Researcher: How does a nanobody grip a surface where a few nonpolar side chains lie among charges of both signs? That is the problem at this helix-and-loop site on a DUF7793 domain-containing protein from Pseudonocardiaceae.

The target is: MSEAVNGPPEPDRLMEVRLDPLGIVRLTWSPGLQITDTLARRAMELVDLTNTDRERPLLVDMTGTAALTRGARMTFTRRCSASRIALLGRSPVDRVIANFALGVSSTPVPTRFFTSELAAVAWLRHGDPA

The starting nanobody is: QVQLQESGGGSVQAGGSLKLSCAASGRTDGINIMGWFRQAPGQDREFVATIGREGLTNYADSVKGRFTISRDNAKNTGYLQMNSLKPEDTAVYYCAASEGFGFGRPSYFQYWGQGTQVTVSS

Modeller: Every structure and effect on binding here comes from computation rather than experiment. Numbering runs sequentially along each chain, without an antibody scheme. Each step is compared with the current lead, initially the starting nanobody.

Researcher: What does F101D/F103L/Y108W do in the binder's CDR3?

Modeller: F101 lies against target R41, M44, E45, T75 and R78, and its backbone bonds to that of R79. F103 touches target N51 and T52, while Y108 hydrogen-bonds to E55 and rests on R79. The step is predicted to be severely damaging. No reliable pose emerges, and the edits' effects cannot be separated.

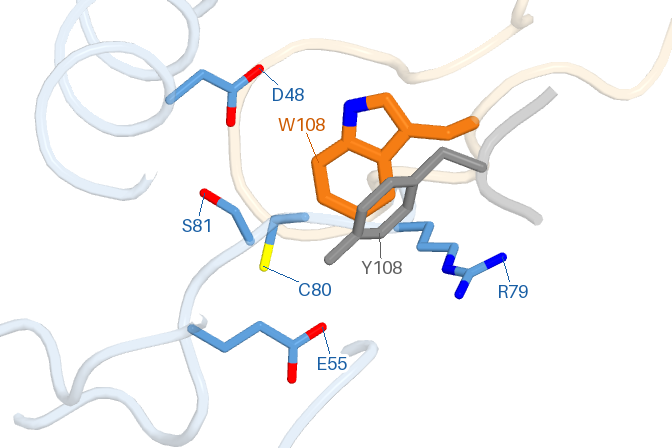
Y108W is overlaid on the earlier pose, with the old side chain gray, the new one orange and target residues, including E55 and R79, blue. Throughout, dashed lines are the polar contacts of just the one model drawn; some don't hold up in repeat predictions, and the text doesn't count them.

Researcher: And L56F/R105I/Y108R?

Modeller: L56, in CDR2, touches target E45, L46 and L49, with a backbone hydrogen bond to E45. R105 grazes target R54, and Y108 meets E55 and R79. This variant is predicted to bind far more weakly. Its placement is uncertain, but crowding at 56 or repulsion from target R79 could contribute.

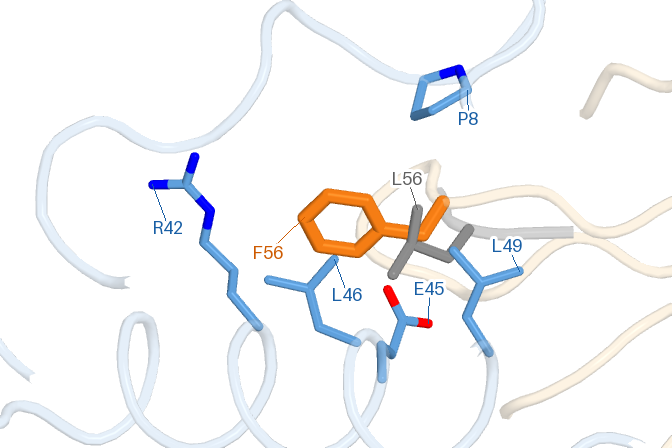
L56F is shown with target E45, L46 and L49.

Researcher: What about G52Y/L56W/F101Y?

Modeller: G52 only brushes target E45, L56 sits on the same helix, and F101 lies between M44 and T75. Together the edits are predicted to destabilize the complex greatly. All add bulk, so crowding is plausible, though there is no dependable structure to check.

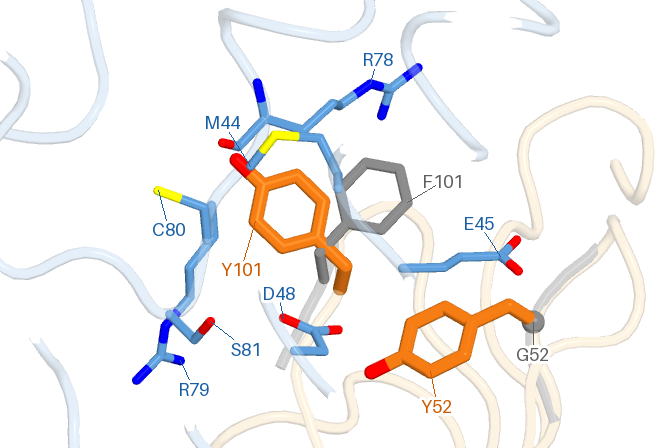
F101Y and G52Y are overlaid on the earlier pose near target M44, E45 and R78.

Researcher: How does Q110D fare?

Modeller: Q110, in CDR3, has no lasting target contact. The edit is predicted to be tolerated, with essentially no change, and is not kept. D110 forms a salt bridge with target R79, while a backbone hydrogen bond to R79 shifts from binder S107 to Y108. The ion pair may only repay the cost of shedding water.

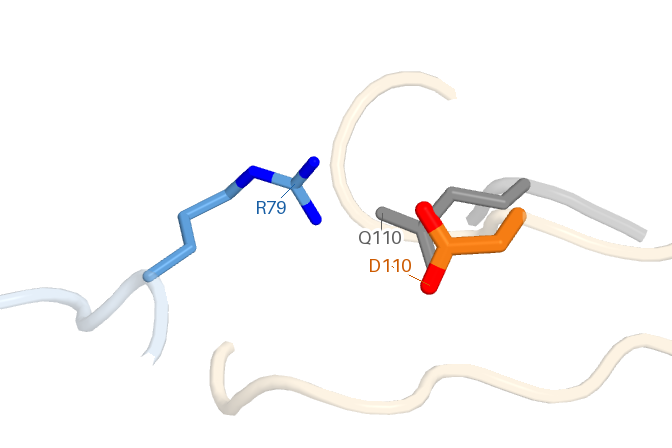
Q110D is shown beside target R79.

Researcher: And S107R?

Modeller: S107 makes a backbone hydrogen bond with target R79. Much weaker binding is predicted, with no clear pose. A long cation may be hard to accommodate beside that arginine.

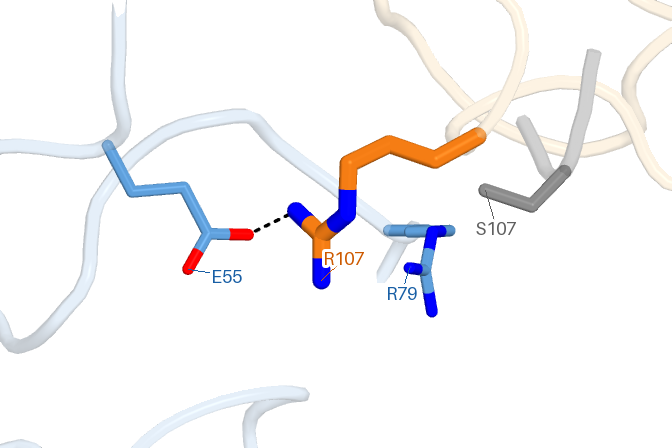
S107R appears with target E55 and R79.

Researcher: What happens with F101I?

Modeller: The F101 ring is surrounded by target R41, M44, E45, T75 and R78. Isoleucine is predicted to be highly damaging, leaving the pose unresolved. Hydrophobicity alone seems insufficient, perhaps because a branched chain lacks the ring's reach and flat face.

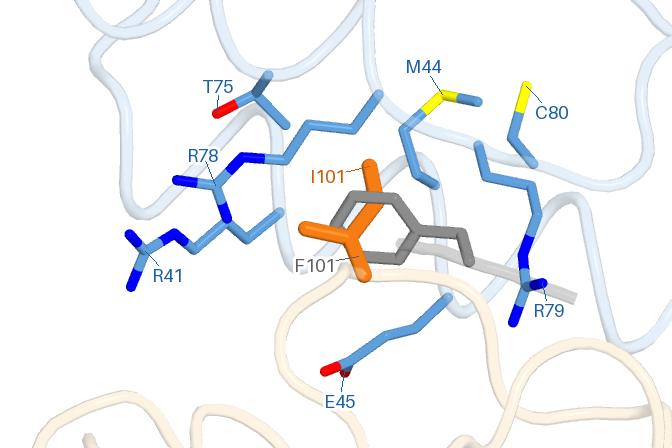
F101I is shown among target R41, M44, T75 and R78.

Researcher: And F101Y by itself?

Modeller: This adds a hydroxyl to the same ring between target M44 and T75. It is predicted to destabilize the complex severely. No trustworthy contacts result, but the site may lack room or a partner for the hydroxyl. This edit alone could account for the G52Y/L56W/F101Y outcome.

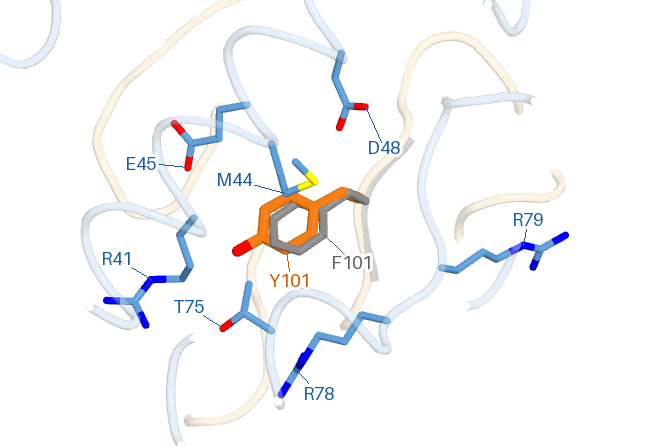
F101Y appears among target M44, E45, D48 and T75.

Researcher: What does G100Y/G102R/F103I do?

Modeller: G100 skims target R78 and R79, G102 has a backbone hydrogen bond to D48, and F103 touches N51 and T52. The variant is predicted to bind much more weakly and has no settled pose. Replacing both glycines might distort the turn that presents F101.

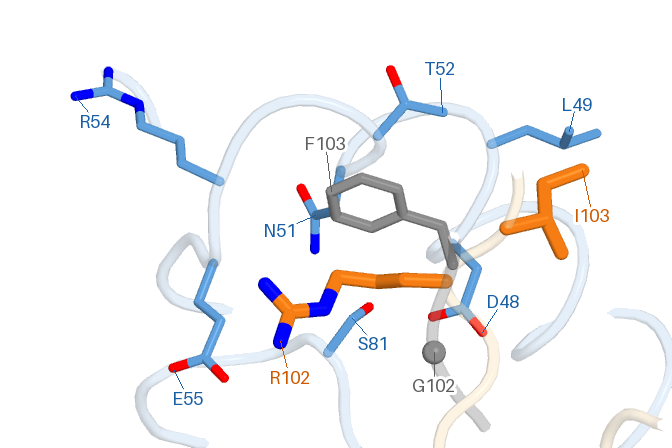
F103I and G102R are shown with target D48, N51 and T52.

Researcher: And E54Y/G100D/Y108N?

Modeller: Binder E54 salt-bridges target R41, touches R42 and makes a backbone hydrogen bond with E45. G100 lies near target R78 and R79, and Y108 meets E55 and R79. The step is predicted to be damaging, though less than the earlier losses. The pose is uncertain, and removing the charge opposite R41 is only one possible cause.

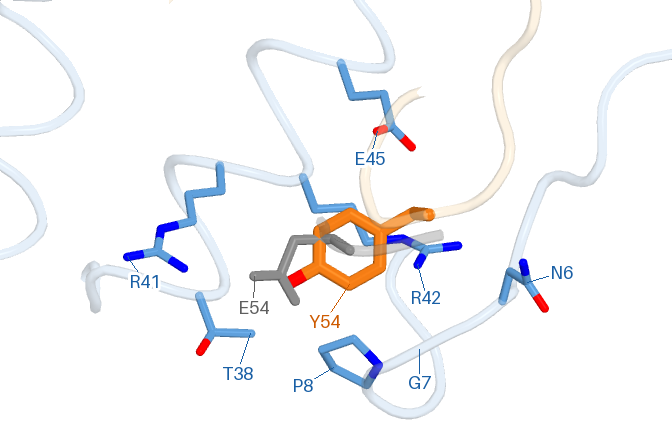
E54Y appears with target R41, R42 and E45.

Researcher: What about L56V?

Modeller: L56 rests on target E45, L46 and L49. With valine, the nanobody is predicted to bind more tightly and becomes the current lead. V56 keeps those contacts and the backbone bond, and also touches target R42. Binder N32 now meets R41, and G55 gains a backbone hydrogen bond to E45. The shorter side chain probably lets CDR2 settle closer against the helix.

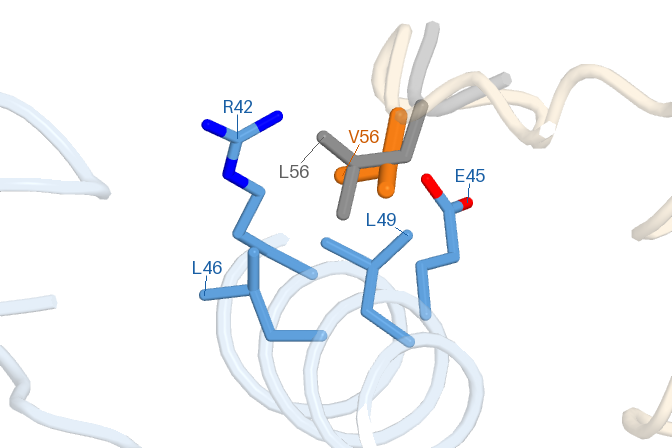
L56V is shown with target R42, E45, L46 and L49.

Researcher: How does G55R/G100V/S107G compare?

Modeller: G55 and S107 make backbone hydrogen bonds with target E45 and R79 respectively, and G100 brushes R78 and R79. Strong destabilization is predicted. V100 now rests on target R79 and F101 reaches C80, but both hydrogen bonds disappear, binder N32 leaves R41, and Y108 no longer lies against R79. Those losses apparently outweigh the added packing.

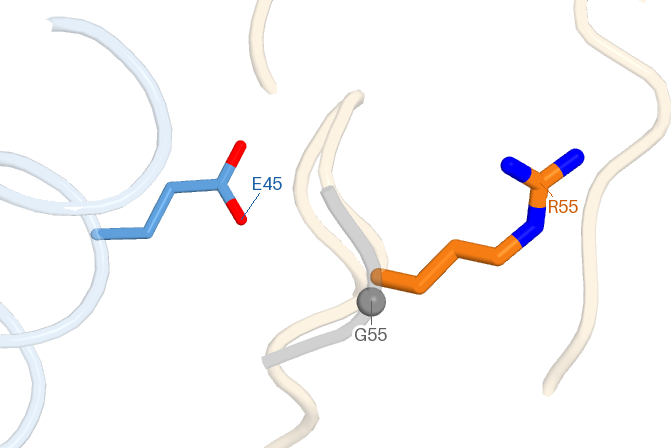
G55R appears beside target E45.

Researcher: And E54D/F101G/S107V?

Modeller: E54 now touches target T38, R41, R42 and E45, F101 fills the space by M44, and S107 bonds to R79. The combination is predicted to be very damaging, with no credible pose. Losing the ring is a likely contributor, though this step does not isolate it.

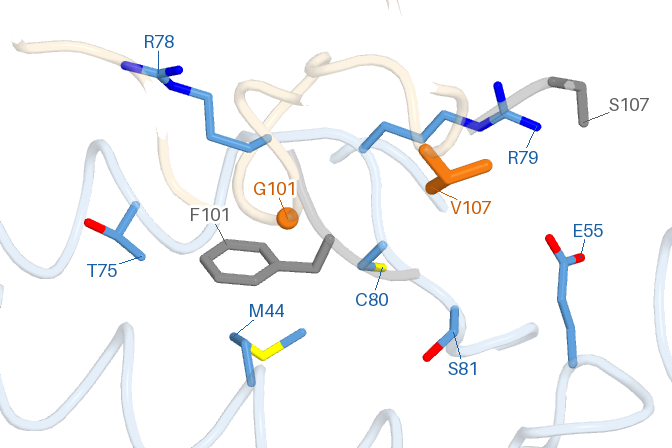
F101G and S107V are overlaid on the earlier pose near target M44, T75 and R79.

Researcher: What does G104D do?

Modeller: G104 has no consistent contact with the target. Aspartate is predicted to stabilize the complex and joins L56V in the current lead. D104 merely grazes target T52, while F101 gains C80 and binder N58 loses its packing against L49. These contacts do not explain the gain well.

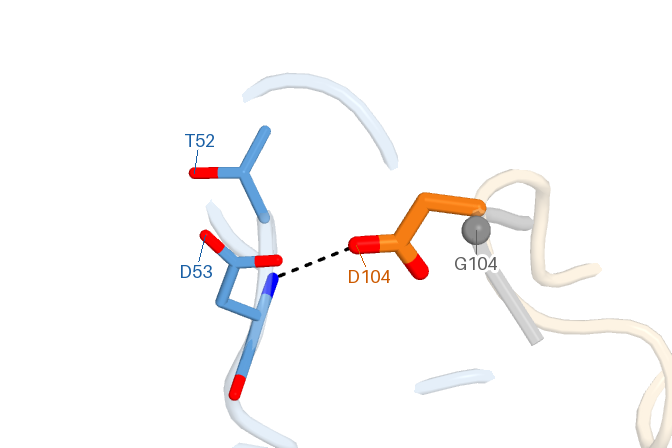
G104D is shown with target T52 and D53.

Researcher: And R53L/D104E/Y108F?

Modeller: Binder R53 lies against target R41 despite their like charges, and makes a backbone hydrogen bond with E45. D104 brushes target T52, and Y108 bonds to E55 and now touches S81. Far weaker binding is predicted, and the pose is unresolved. Any relief of repulsion may be outweighed by other changes, such as losing the tyrosine hydroxyl.

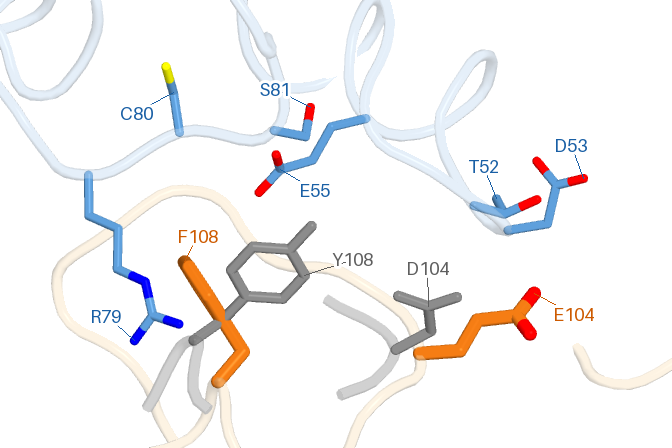
Y108F and D104E appear with target T52, E55 and S81.

Researcher: What about F101G alone?

Modeller: In the current lead, F101 contacts target R41, M44, E45, T75 and C80. Glycine is predicted to destabilize the complex greatly, leaving no reliable pose. It could in principle keep the backbone bond to target R79, so the ring itself appears necessary.

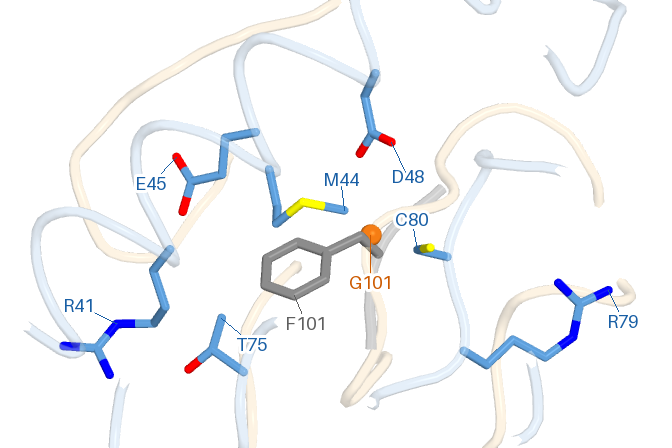
F101G is overlaid on the earlier pose among target M44, T75 and C80.

Researcher: How does N58L/F103R/P106E fare?

Modeller: N58 lightly touches target L49, F103 now lies against D48 and T52, and P106 has no steady partner. The step is predicted to be advantageous, and all three edits enter the current lead. L58 nestles against target L49 and T52. R103 salt-bridges target D48 and hydrogen-bonds to the E45 backbone, while E106 finds no stable contact. Both nonpolar packing and charge pairing may help, but no single edit can take the credit.

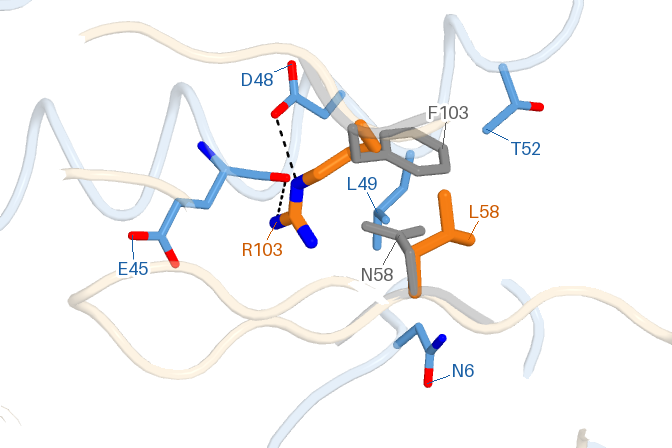
F103R and N58L are shown with target E45, D48, L49 and T52.

Researcher: And V56E?

Modeller: V56 sits on target E45, L46 and L49. The variant is predicted to bind much more weakly, with no dependable pose. A carboxylate would probably be poorly solvated beside the leucines and repelled by E45.

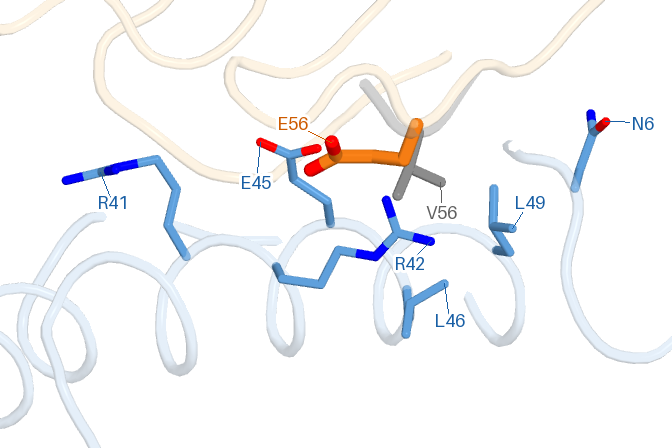
V56E is overlaid on the earlier pose near target E45, L46 and L49.

Researcher: What happens with G55Q?

Modeller: G55 has a backbone hydrogen bond to target E45. Glutamine is predicted to be tolerated without benefit, so the current lead stays. Q55 only brushes E45, suggesting that this particular bond is dispensable.

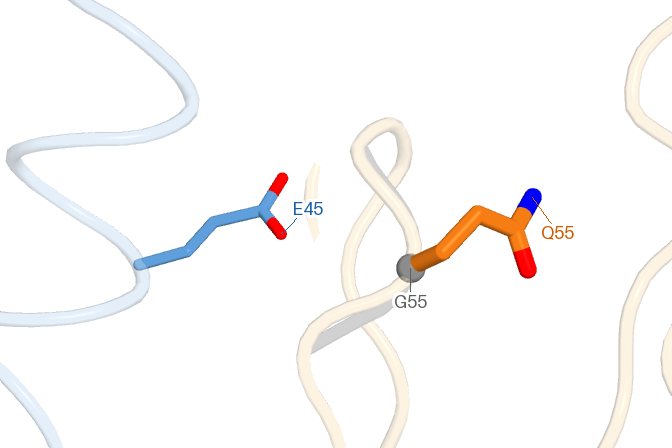
G55Q appears beside target E45.

Researcher: Which design is best overall?

Modeller: The one carrying L56V/N58L/F103R/G104D/P106E. It is predicted to bind far more tightly than the starting nanobody, with a confidently modelled interface.

Its sequence is: QVQLQESGGGSVQAGGSLKLSCAASGRTDGINIMGWFRQAPGQDREFVATIGREGVTLYADSVKGRFTISRDNAKNTGYLQMNSLKPEDTAVYYCAASEGFGRDRESYFQYWGQGTQVTVSS

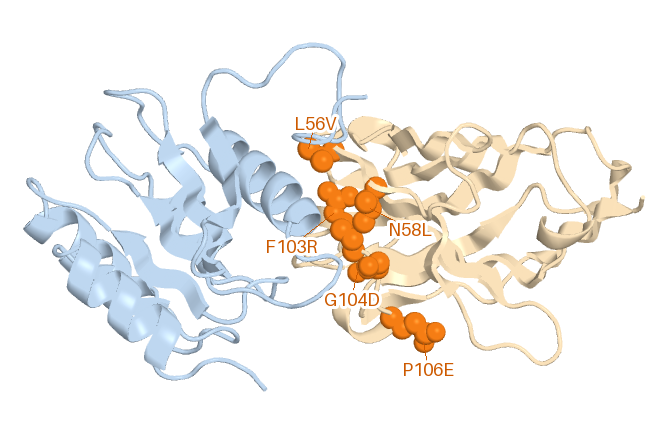
The whole final complex shows the target in pale blue and the binder in pale orange, with side chains that differ from the start as orange spheres.

Researcher: So what does this target want from a binder?

Modeller: The predictions favor phenylalanine at binder position 101, set among target R41, M44, E45, T75, R78 and C80. Isoleucine, tyrosine and glycine are each predicted to be severely damaging there.

In CDR2, they favor a backbone that hydrogen-bonds to target E45, with compact, nonpolar valine at 56 against L46 and L49. Binder E54 and N32 engage target R41, and L58 extends the nonpolar patch. In CDR3, G102 and R103 engage target D48, S107 bonds to R79, Y108 bonds to E55, and aspartate is preferred to glycine at 104. The evidence for binder positions 54, 58, 102, 103 and 108 comes only from contacts and combined edits, so those preferences are less certain.

The predictions argue against replacing F101, putting glutamate at 56 or putting arginine at 107. More tentatively, they disfavor aromatic bulk at 56 and larger residues in place of the glycines flanking F101.